Mutations in a minibinder against a TfoX N-terminal domain-containing protein

The target was a TfoX N-terminal domain-containing protein from Actinomycetota. Its site was a patch of methionines and aromatic residues on strands and loops, bordered by positively charged side chains.

Target sequence: MGYDVDLADRLRAQLSRSGEPFIERAMFGGLGFMLGGHMAVAASGAGGLLLRCAPDDTEARTEASGVERFEMRGRPMNGWLHVSREVVADDEALARWVAVGTSYAAGLPPKTGEA

Starting minibinder, 94 residues: HHLSPEIRREYEEVRAEVERIKRLARRDKSKKGSKYVAKELIKTTKKFKKVAKKAGDKEIVFAAKELISDAKKHADDPLVVDVFIDFLLTFLNQ

Structure prediction before any mutation:
Amino acid sequence: MGYDVDLADRLRAQLSRSGEPFIERAMFGGLGFMLGGHMAVAASGAGGLLLRCAPDDTEARTEASGVERFEMRGRPMNGWLHVSREVVADDEALARWVAVGTSYAAGLPPKTGEA
Amino acid sequence: HHLSPEIRREYEEVRAEVERIKRLARRDKSKKGSKYVAKELIKTTKKFKKVAKKAGDKEIVFAAKELISDAKKHADDPLVVDVFIDFLLTFLNQ
């Protein structure tokens, strides 16, 4: 209801092409894409792409135009990036930012049952 | 740096509690385990809300209310509960 359906469809298509298993979960008015039990990217309810990255990389990545820290009620959140609708309208740019989120999620320990 | 030493300490206590809840969540990913973890997370998020209220941070009070509501809604889903834990830790660690 509150997320960009077109962006969600494009995210699904890109993640399906990679062949890596993922699960979708609605939360916070958006649609999150979970890899290995970790949210990697989401279609934001406000439009644009939400993605996770290493907290120490956050400041450097916000140097790119249209990329900023995700904000919880005006509070920027290290390790959570928002990429504007305008930037991700380009499929190549979307793929690059999706790769940031999926690479971060792939580097996290698996959930319970890890081996 | 606006926070009193007492408020800062109370936030640190909340952070430690969320870290403990994260460890509980890793041990049991069943629906039953998720409901238990969500119950603990709600208690801790209510403490977070009280500390934010003492600090006069109306936006964080509102965010805490939203987190409590979402945690109740998704209590039996360990994937969503885990995202809520990570979100809260992100805020508390900065």

The binder met this site mainly through its third and fourth helices. All structures and binding outcomes here were computed, and none was measured. Each candidate was built from the best design so far and compared with it.

Candidate 1 carried p.Asp28His, and the predicted effect was neutral. Neither side chain at this binder loop position made steady contact with the target, and the starting design was retained.

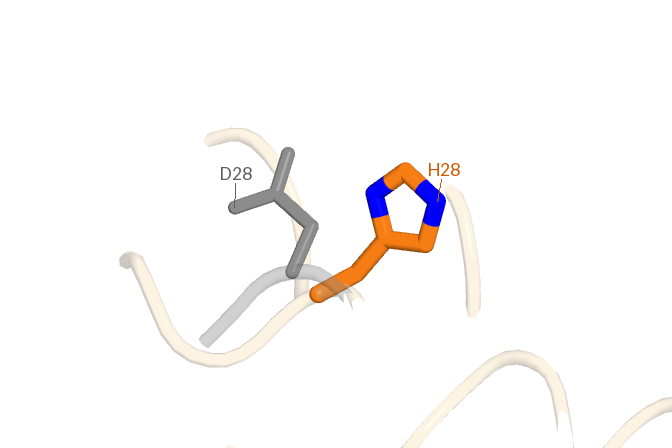
The p.Asp28His site, with the old side chain gray and the new one orange; target residues, blue in other close-ups, are too distant to appear. The close-ups each come from a single predicted structure, whose polar contacts are dashed; the text goes by what most predictions agree on, which may be fewer bonds.

Candidate 2, p.Lys29Asp, made no appreciable predicted difference. The loop lysine had rested against target Lys111 and Thr112, while aspartate touched only Thr112. Reversing the charge produced no salt bridge to Lys111.

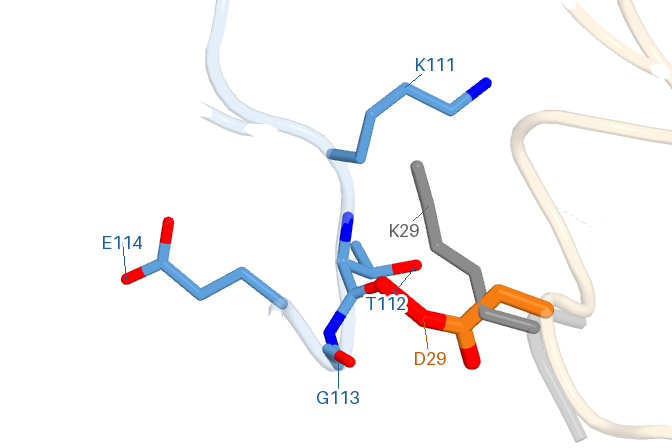
Mutation p.Lys29Asp beside target Lys111, Thr112, Gly113 and Glu114.

In candidate 3, p.Glu59Asp left the prediction about level. The shorter acid in helix 3 still touched target Arg73 but lost its salt bridge to it, suggesting that this pairing was dispensable.

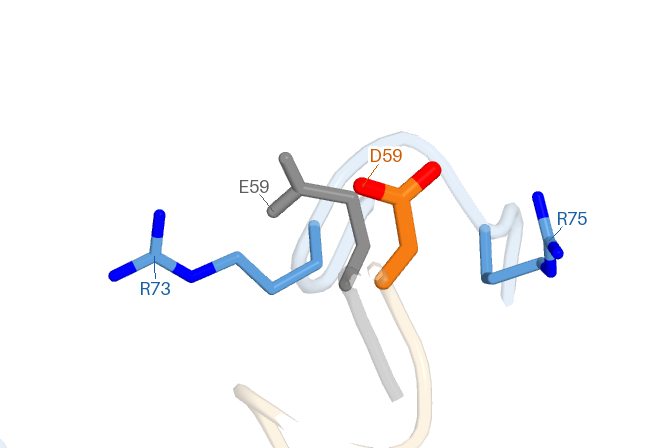
Mutation p.Glu59Asp with target Arg73 and Arg75.

Candidate 4 combined p.Asp57Gly, p.Phe62Ser, p.Phe87Leu and p.Phe91Tyr, with a negative predicted effect. Glycine removed a loop salt bridge to target Arg75, and serine scarcely reached Arg73. In helix 4, leucine kept target Trp80 and gained Phe28 but lost Phe70, Met72 and Met77, while tyrosine added a hydrogen bond to the Met72 backbone. The cost could not be assigned to one mutation.

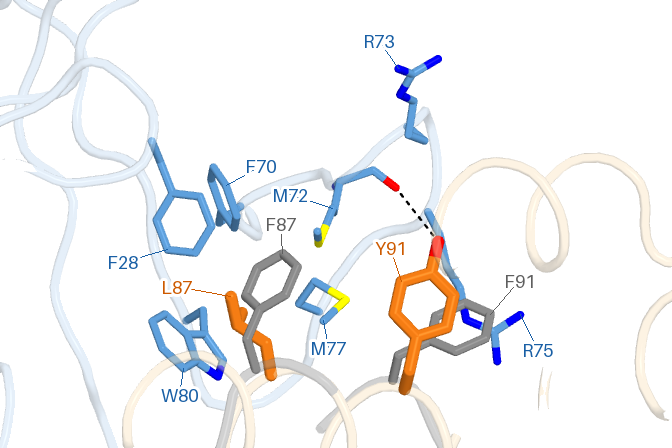
Mutations p.Phe87Leu and p.Phe91Tyr among target Phe28, Phe70, Met72, Arg75, Met77 and Trp80.

For candidate 5, p.Leu79Ile, the predicted effect was negative. Leucine in helix 4 had lain against target Ile23 and Gly37; isoleucine met Ile23, Arg25 and Met34. Elsewhere, binder Lys29 lost target Thr112, and binder Phe87 lost target Phe70. Branching nearer the backbone may have altered how the helix sat.

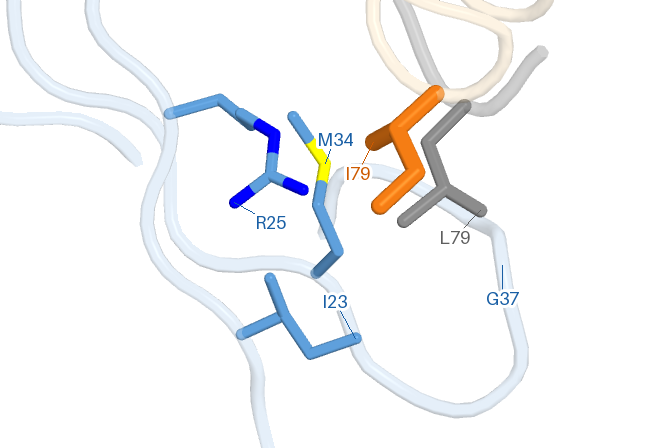
Mutation p.Leu79Ile with target Ile23, Arg25, Met34 and Gly37.

Candidate 6 introduced p.Asp70Glu, and the predicted effect was positive. Aspartate in helix 3 had only grazed target Phe28, whereas glutamate lay against it and hydrogen-bonded to its backbone. The extra methylene probably brought the carboxylate within reach. Binder Glu66 also gained contact with target Phe28 and Met72. This became the best design so far.

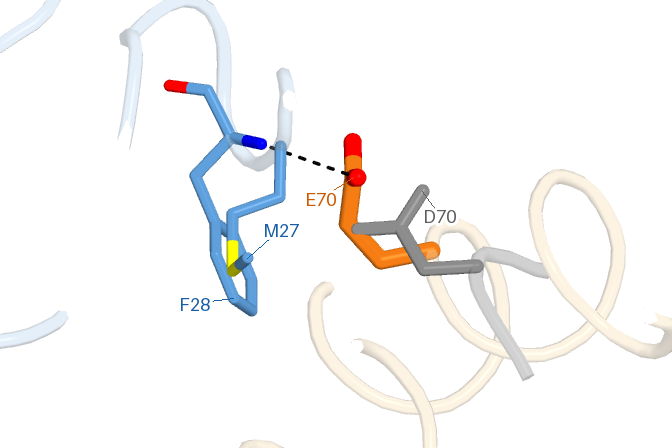
Mutation p.Asp70Glu beside target Met27 and Phe28.

Candidate 7, p.Phe62Lys, was predicted to be neutral. Lysine in helix 3 leaned on target Arg73 as phenylalanine had, so an aromatic ring seemed unnecessary there.

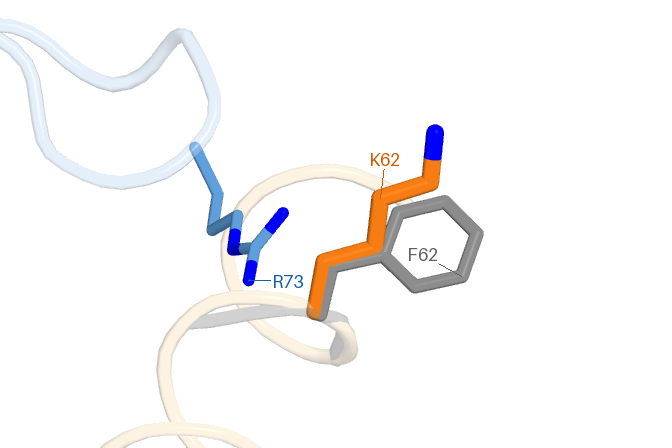
Mutation p.Phe62Lys with target Arg73.

With p.Phe84Thr, candidate 8 had a positive predicted effect. Both side chains in helix 4 touched target Phe28, so the contact at this position did not explain the gain. The smaller residue may have let its neighbors settle: binder Glu70 gained target Met27, and binder Leu79 gained target Arg25 and Met34, although binder Asp77 and Val80 stopped packing against Arg25. The mutation was carried forward.

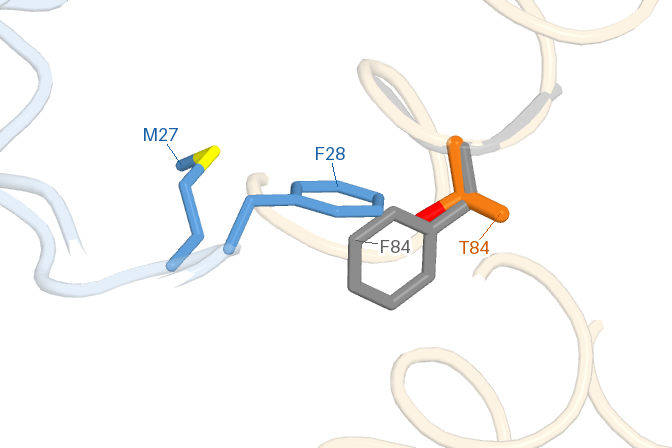
Mutation p.Phe84Thr near target Met27 and Phe28.

Candidate 9 carried p.Asp57Gly alone, and its predicted effect was negative. The loop lost its salt bridge to target Arg75, as did binder Glu59, and binder Thr90 no longer packed against target Trp80. Lost charge pairing was a likely cause, though glycine may also have loosened the loop.

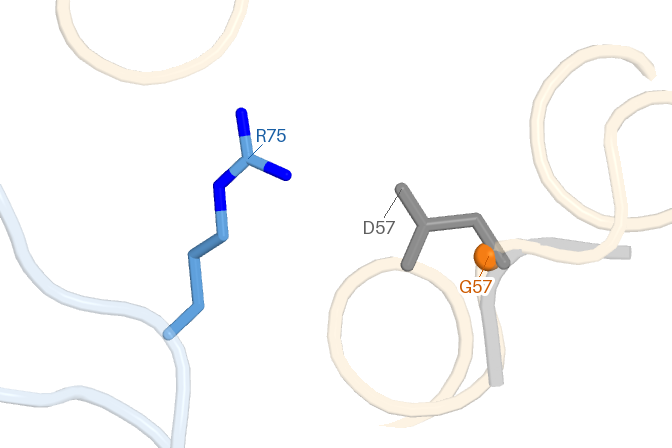
Mutation p.Asp57Gly with target Arg75.

The prediction hardly moved for candidate 10, p.Phe62Gly. Removing the side chain gave up most of the contact with target Arg73, while binder Glu59 gained packing against target Arg75. Position 62 again appeared tolerant, but the candidate was not adopted.

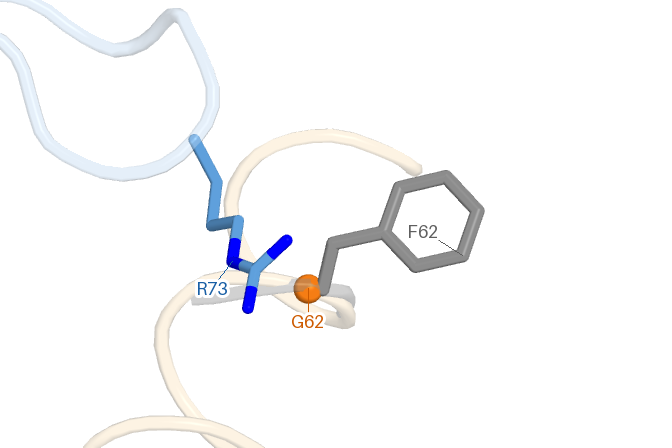
Mutation p.Phe62Gly beside target Arg73.

Candidate 11 brought together p.Phe62Asp, p.Glu66Asp, p.Glu70Phe and p.Phe87Trp; the predicted effect was negative. Binder position 70 lost its hydrogen bond to the target Phe28 backbone, and binder positions 66, 67 and 84 lost contact with that residue. Both new aspartates engaged target Arg73, and tryptophan gained target Phe70 while losing Met39. A poorer fit around Phe28 was a plausible cause, though no mutation was isolated.

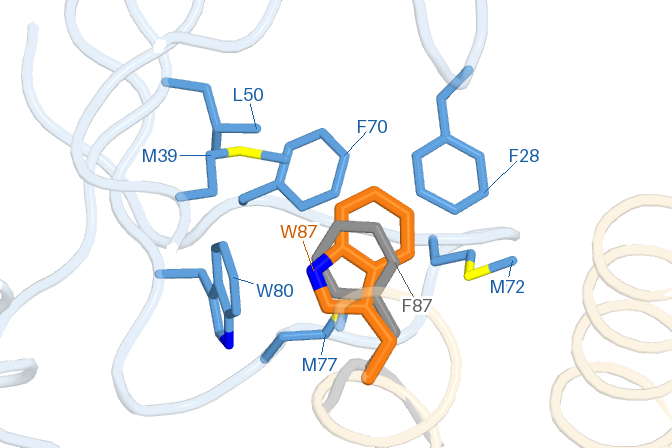
Mutation p.Phe87Trp among target Phe28, Met39, Phe70, Met72, Met77 and Trp80.

Candidate 12 combined p.Arg26Asp, p.Lys29Arg, p.Ile60Leu and p.Phe62Gly, with a positive predicted effect. Binder Arg26 in helix 1 had lacked a steady contact by this stage; aspartate formed a salt bridge with target Lys111, as binder Asp82 now did too. The new loop arginine reached target Gly113 and Lys111, despite the like charge. Leucine kept isoleucine's contact with target Arg75, and glycine, neutral on its own, largely left Arg73. Better charge pairing around Lys111 may have helped, but the credit belonged to the set. All four mutations entered the best design so far.

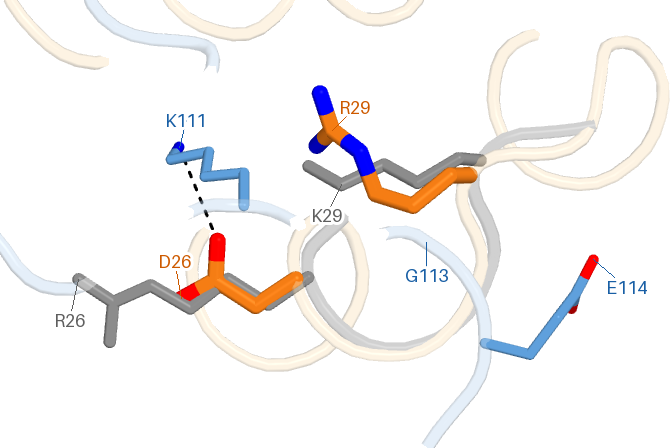
Mutations p.Lys29Arg and p.Arg26Asp with target Lys111, Gly113 and Glu114.

For candidate 13, p.Phe87Ile, the predicted effect was neutral. Isoleucine preserved the contacts with target Phe28, Met72, Met77 and Trp80, although binder Asp86 lost its salt bridge to target Arg52. An aliphatic side chain apparently could cover this nonpolar patch too. Phenylalanine stayed.

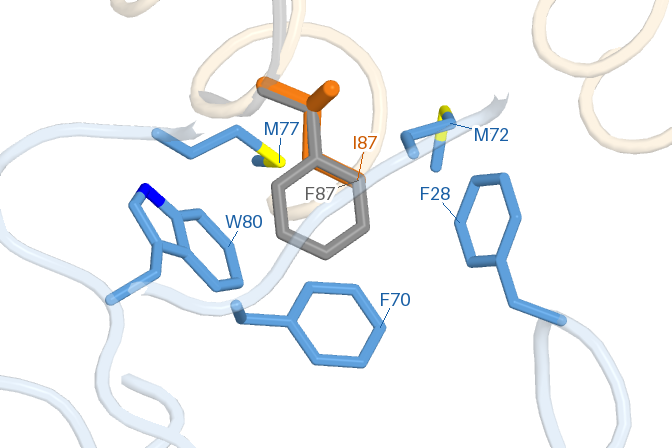
Mutation p.Phe87Ile among target Phe28, Phe70, Met72, Met77 and Trp80.

Candidate 14, p.His74Tyr, left the prediction essentially unchanged. Either ring at this helix 3 position only brushed target Ala26, consistent with a peripheral role.

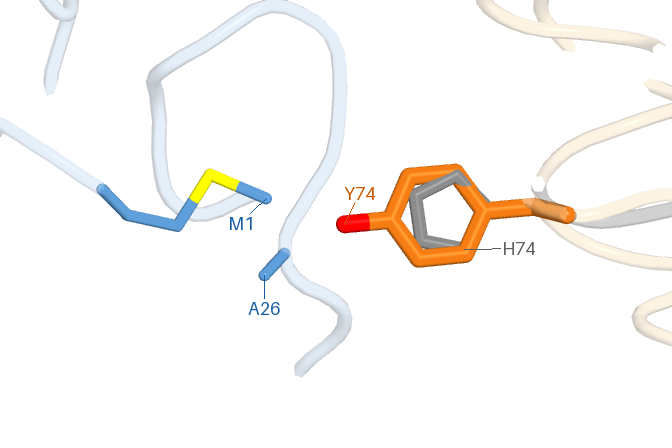
Mutation p.His74Tyr near target Met1 and Ala26.

In candidate 15, p.Glu70Phe alone had a negative predicted effect. The ring touched target Phe28 but lost Met27 and could not supply glutamate's hydrogen bond to the backbone. Binder Glu66 and Thr84 also lost Phe28. Together with the aspartate comparison, this suggested that the position needed both reach and a polar tip.

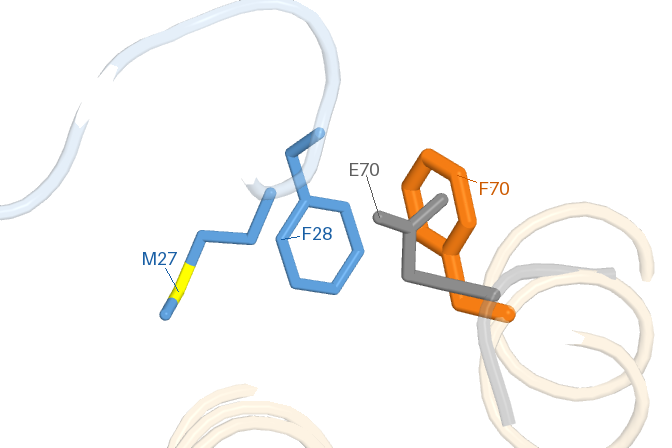
Mutation p.Glu70Phe beside target Met27 and Phe28.

Candidate 16 introduced p.Val83Glu, and the predicted effect was negative. Glutamate in helix 4 kept valine's contacts with target Met27 and Met39, adding Met34, a hydrogen bond to the Met39 backbone and a salt bridge to Lys111. However, binder Asp26 lost target Lys111, binder Asp86 switched from target Arg52 to Lys111, and binder Thr90 lost its hydrogen bond to target Trp80. These disruptions, and placing a charge among methionines, probably outweighed the additions.

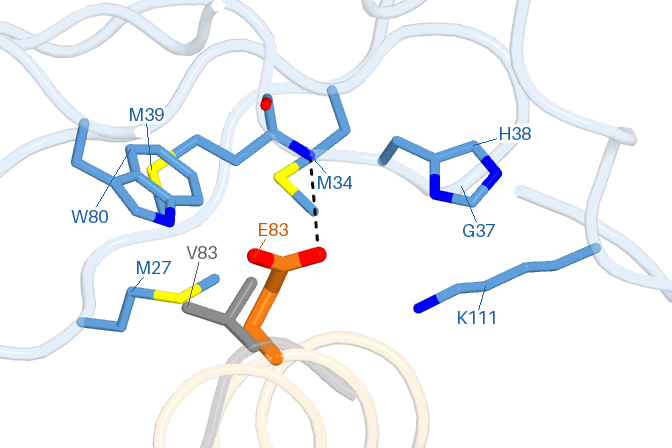
Mutation p.Val83Glu with target Met27, Met34, Met39, Trp80 and Lys111.

Candidate 17, p.Glu66Pro, came out about even in the prediction. Proline kept target Met72 and touched Arg73, but gave up Phe28 and the Arg73 salt bridge. A new hydrogen bond from the binder Gly62 backbone to Arg73 may have compensated, even though proline usually strains a helix. Glutamate was retained.

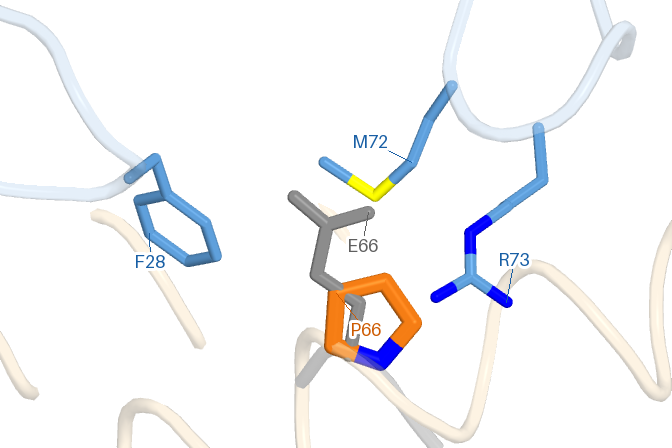
Mutation p.Glu66Pro near target Phe28, Met72 and Arg73.

Candidate 18 carried p.Asp26Gln, p.Leu60Gln, p.Asp86Tyr and p.Phe91Tyr, and the predicted effect was strongly negative. Binder positions 26 and 86 lost their salt bridges to target Lys111 and Arg52, respectively, though Tyr86 lay against target Arg52 and Trp80. Binder Gln60 still touched target Arg75, while binder Tyr91 lost target Met77 and hydrogen-bonded to the Met72 backbone. Hydrogen bonds to target Trp80 and the Asn78 backbone also disappeared. Losing several polar anchors together may explain the large drop, but individual costs were unresolved.

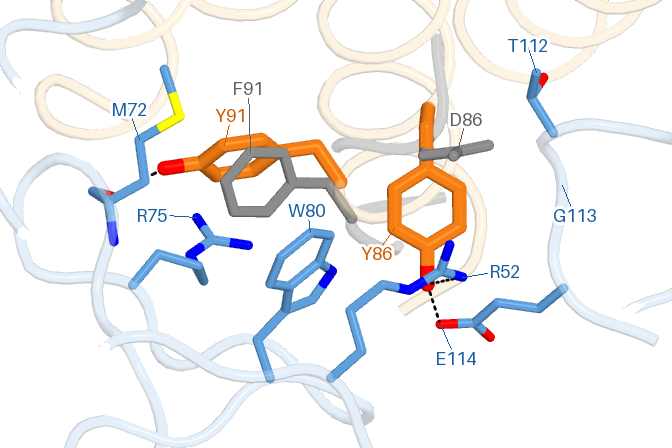
Mutations p.Phe91Tyr and p.Asp86Tyr with target Arg52, Met72, Arg75 and Trp80.

Candidate 19 joined p.Gly62Tyr, p.Glu66Val, p.Asp82Glu and p.Phe87Leu, for a negative predicted effect. Tyrosine and valine both touched target Arg73, but position 66 lost its salt bridge there and its contact with Met72. Binder Glu82 lost the pairing with target Lys111 despite keeping its charge, while leucine preserved phenylalanine's contacts. The missing salt bridges offered a possible explanation, without singling out a mutation.

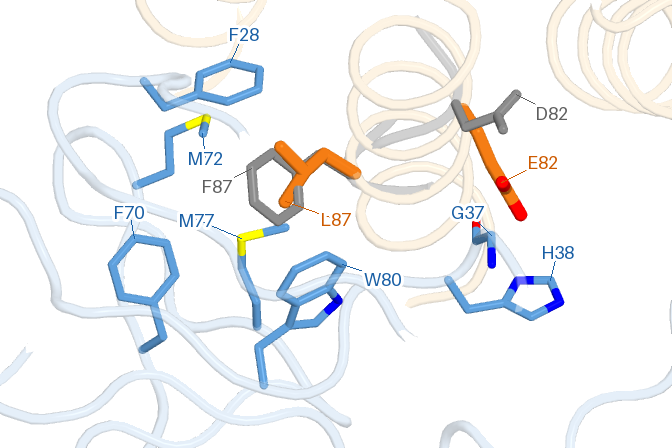
Mutations p.Phe87Leu and p.Asp82Glu among target Phe28, Gly37, Met72, Met77 and Trp80.

The best design overall was candidate 12, whose predicted binding was far better than that of the start. It carried p.Arg26Asp, p.Lys29Arg, p.Ile60Leu, p.Phe62Gly, p.Asp70Glu and p.Phe84Thr.

Final sequence: HHLSPEIRREYEEVRAEVERIKRLADRDRSKKGSKYVAKELIKTTKKFKKVAKKAGDKELVGAAKELISEAKKHADDPLVVDVTIDFLLTFLNQ

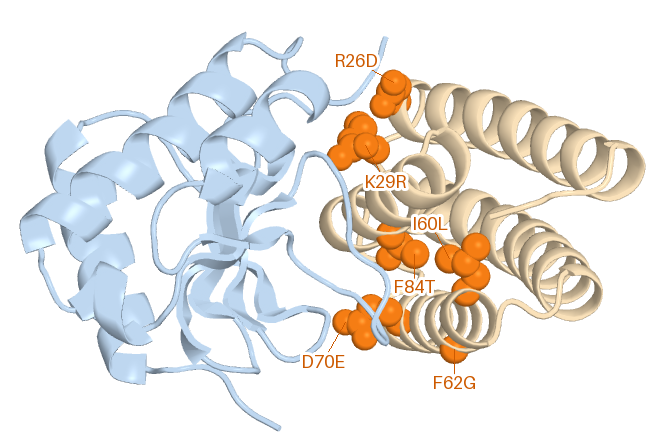
The final complex, with the target pale blue, the binder pale orange and side chains that differ from the start as orange spheres.

Against this target, the predictions favored a nonpolar center: binder Leu79 against target Ile23 and Gly37, binder Val83 against target Met27 and Met39, and binder Phe87 and Phe91 over target Met72 and Met77. Isoleucine served about as well at 87. Beside target Phe28, they favored glutamate at binder position 70, long enough to hydrogen-bond to the backbone, and threonine over bulky phenylalanine at 84.

Around that center, they favored acids facing the target's positive charges, most directly binder Asp57 with target Arg75. Support for binder Asp26 and Asp82 with target Lys111, and binder Asp86 with target Arg52, came from combined mutations and was less certain. Binder positions 28, 62 and 74 tolerated the single substitutions tried. The predictions argued against removing the acid at 57, using aspartate or phenylalanine at 70, placing isoleucine at 79, or putting an acid among the methionines at 83, even when it added contacts.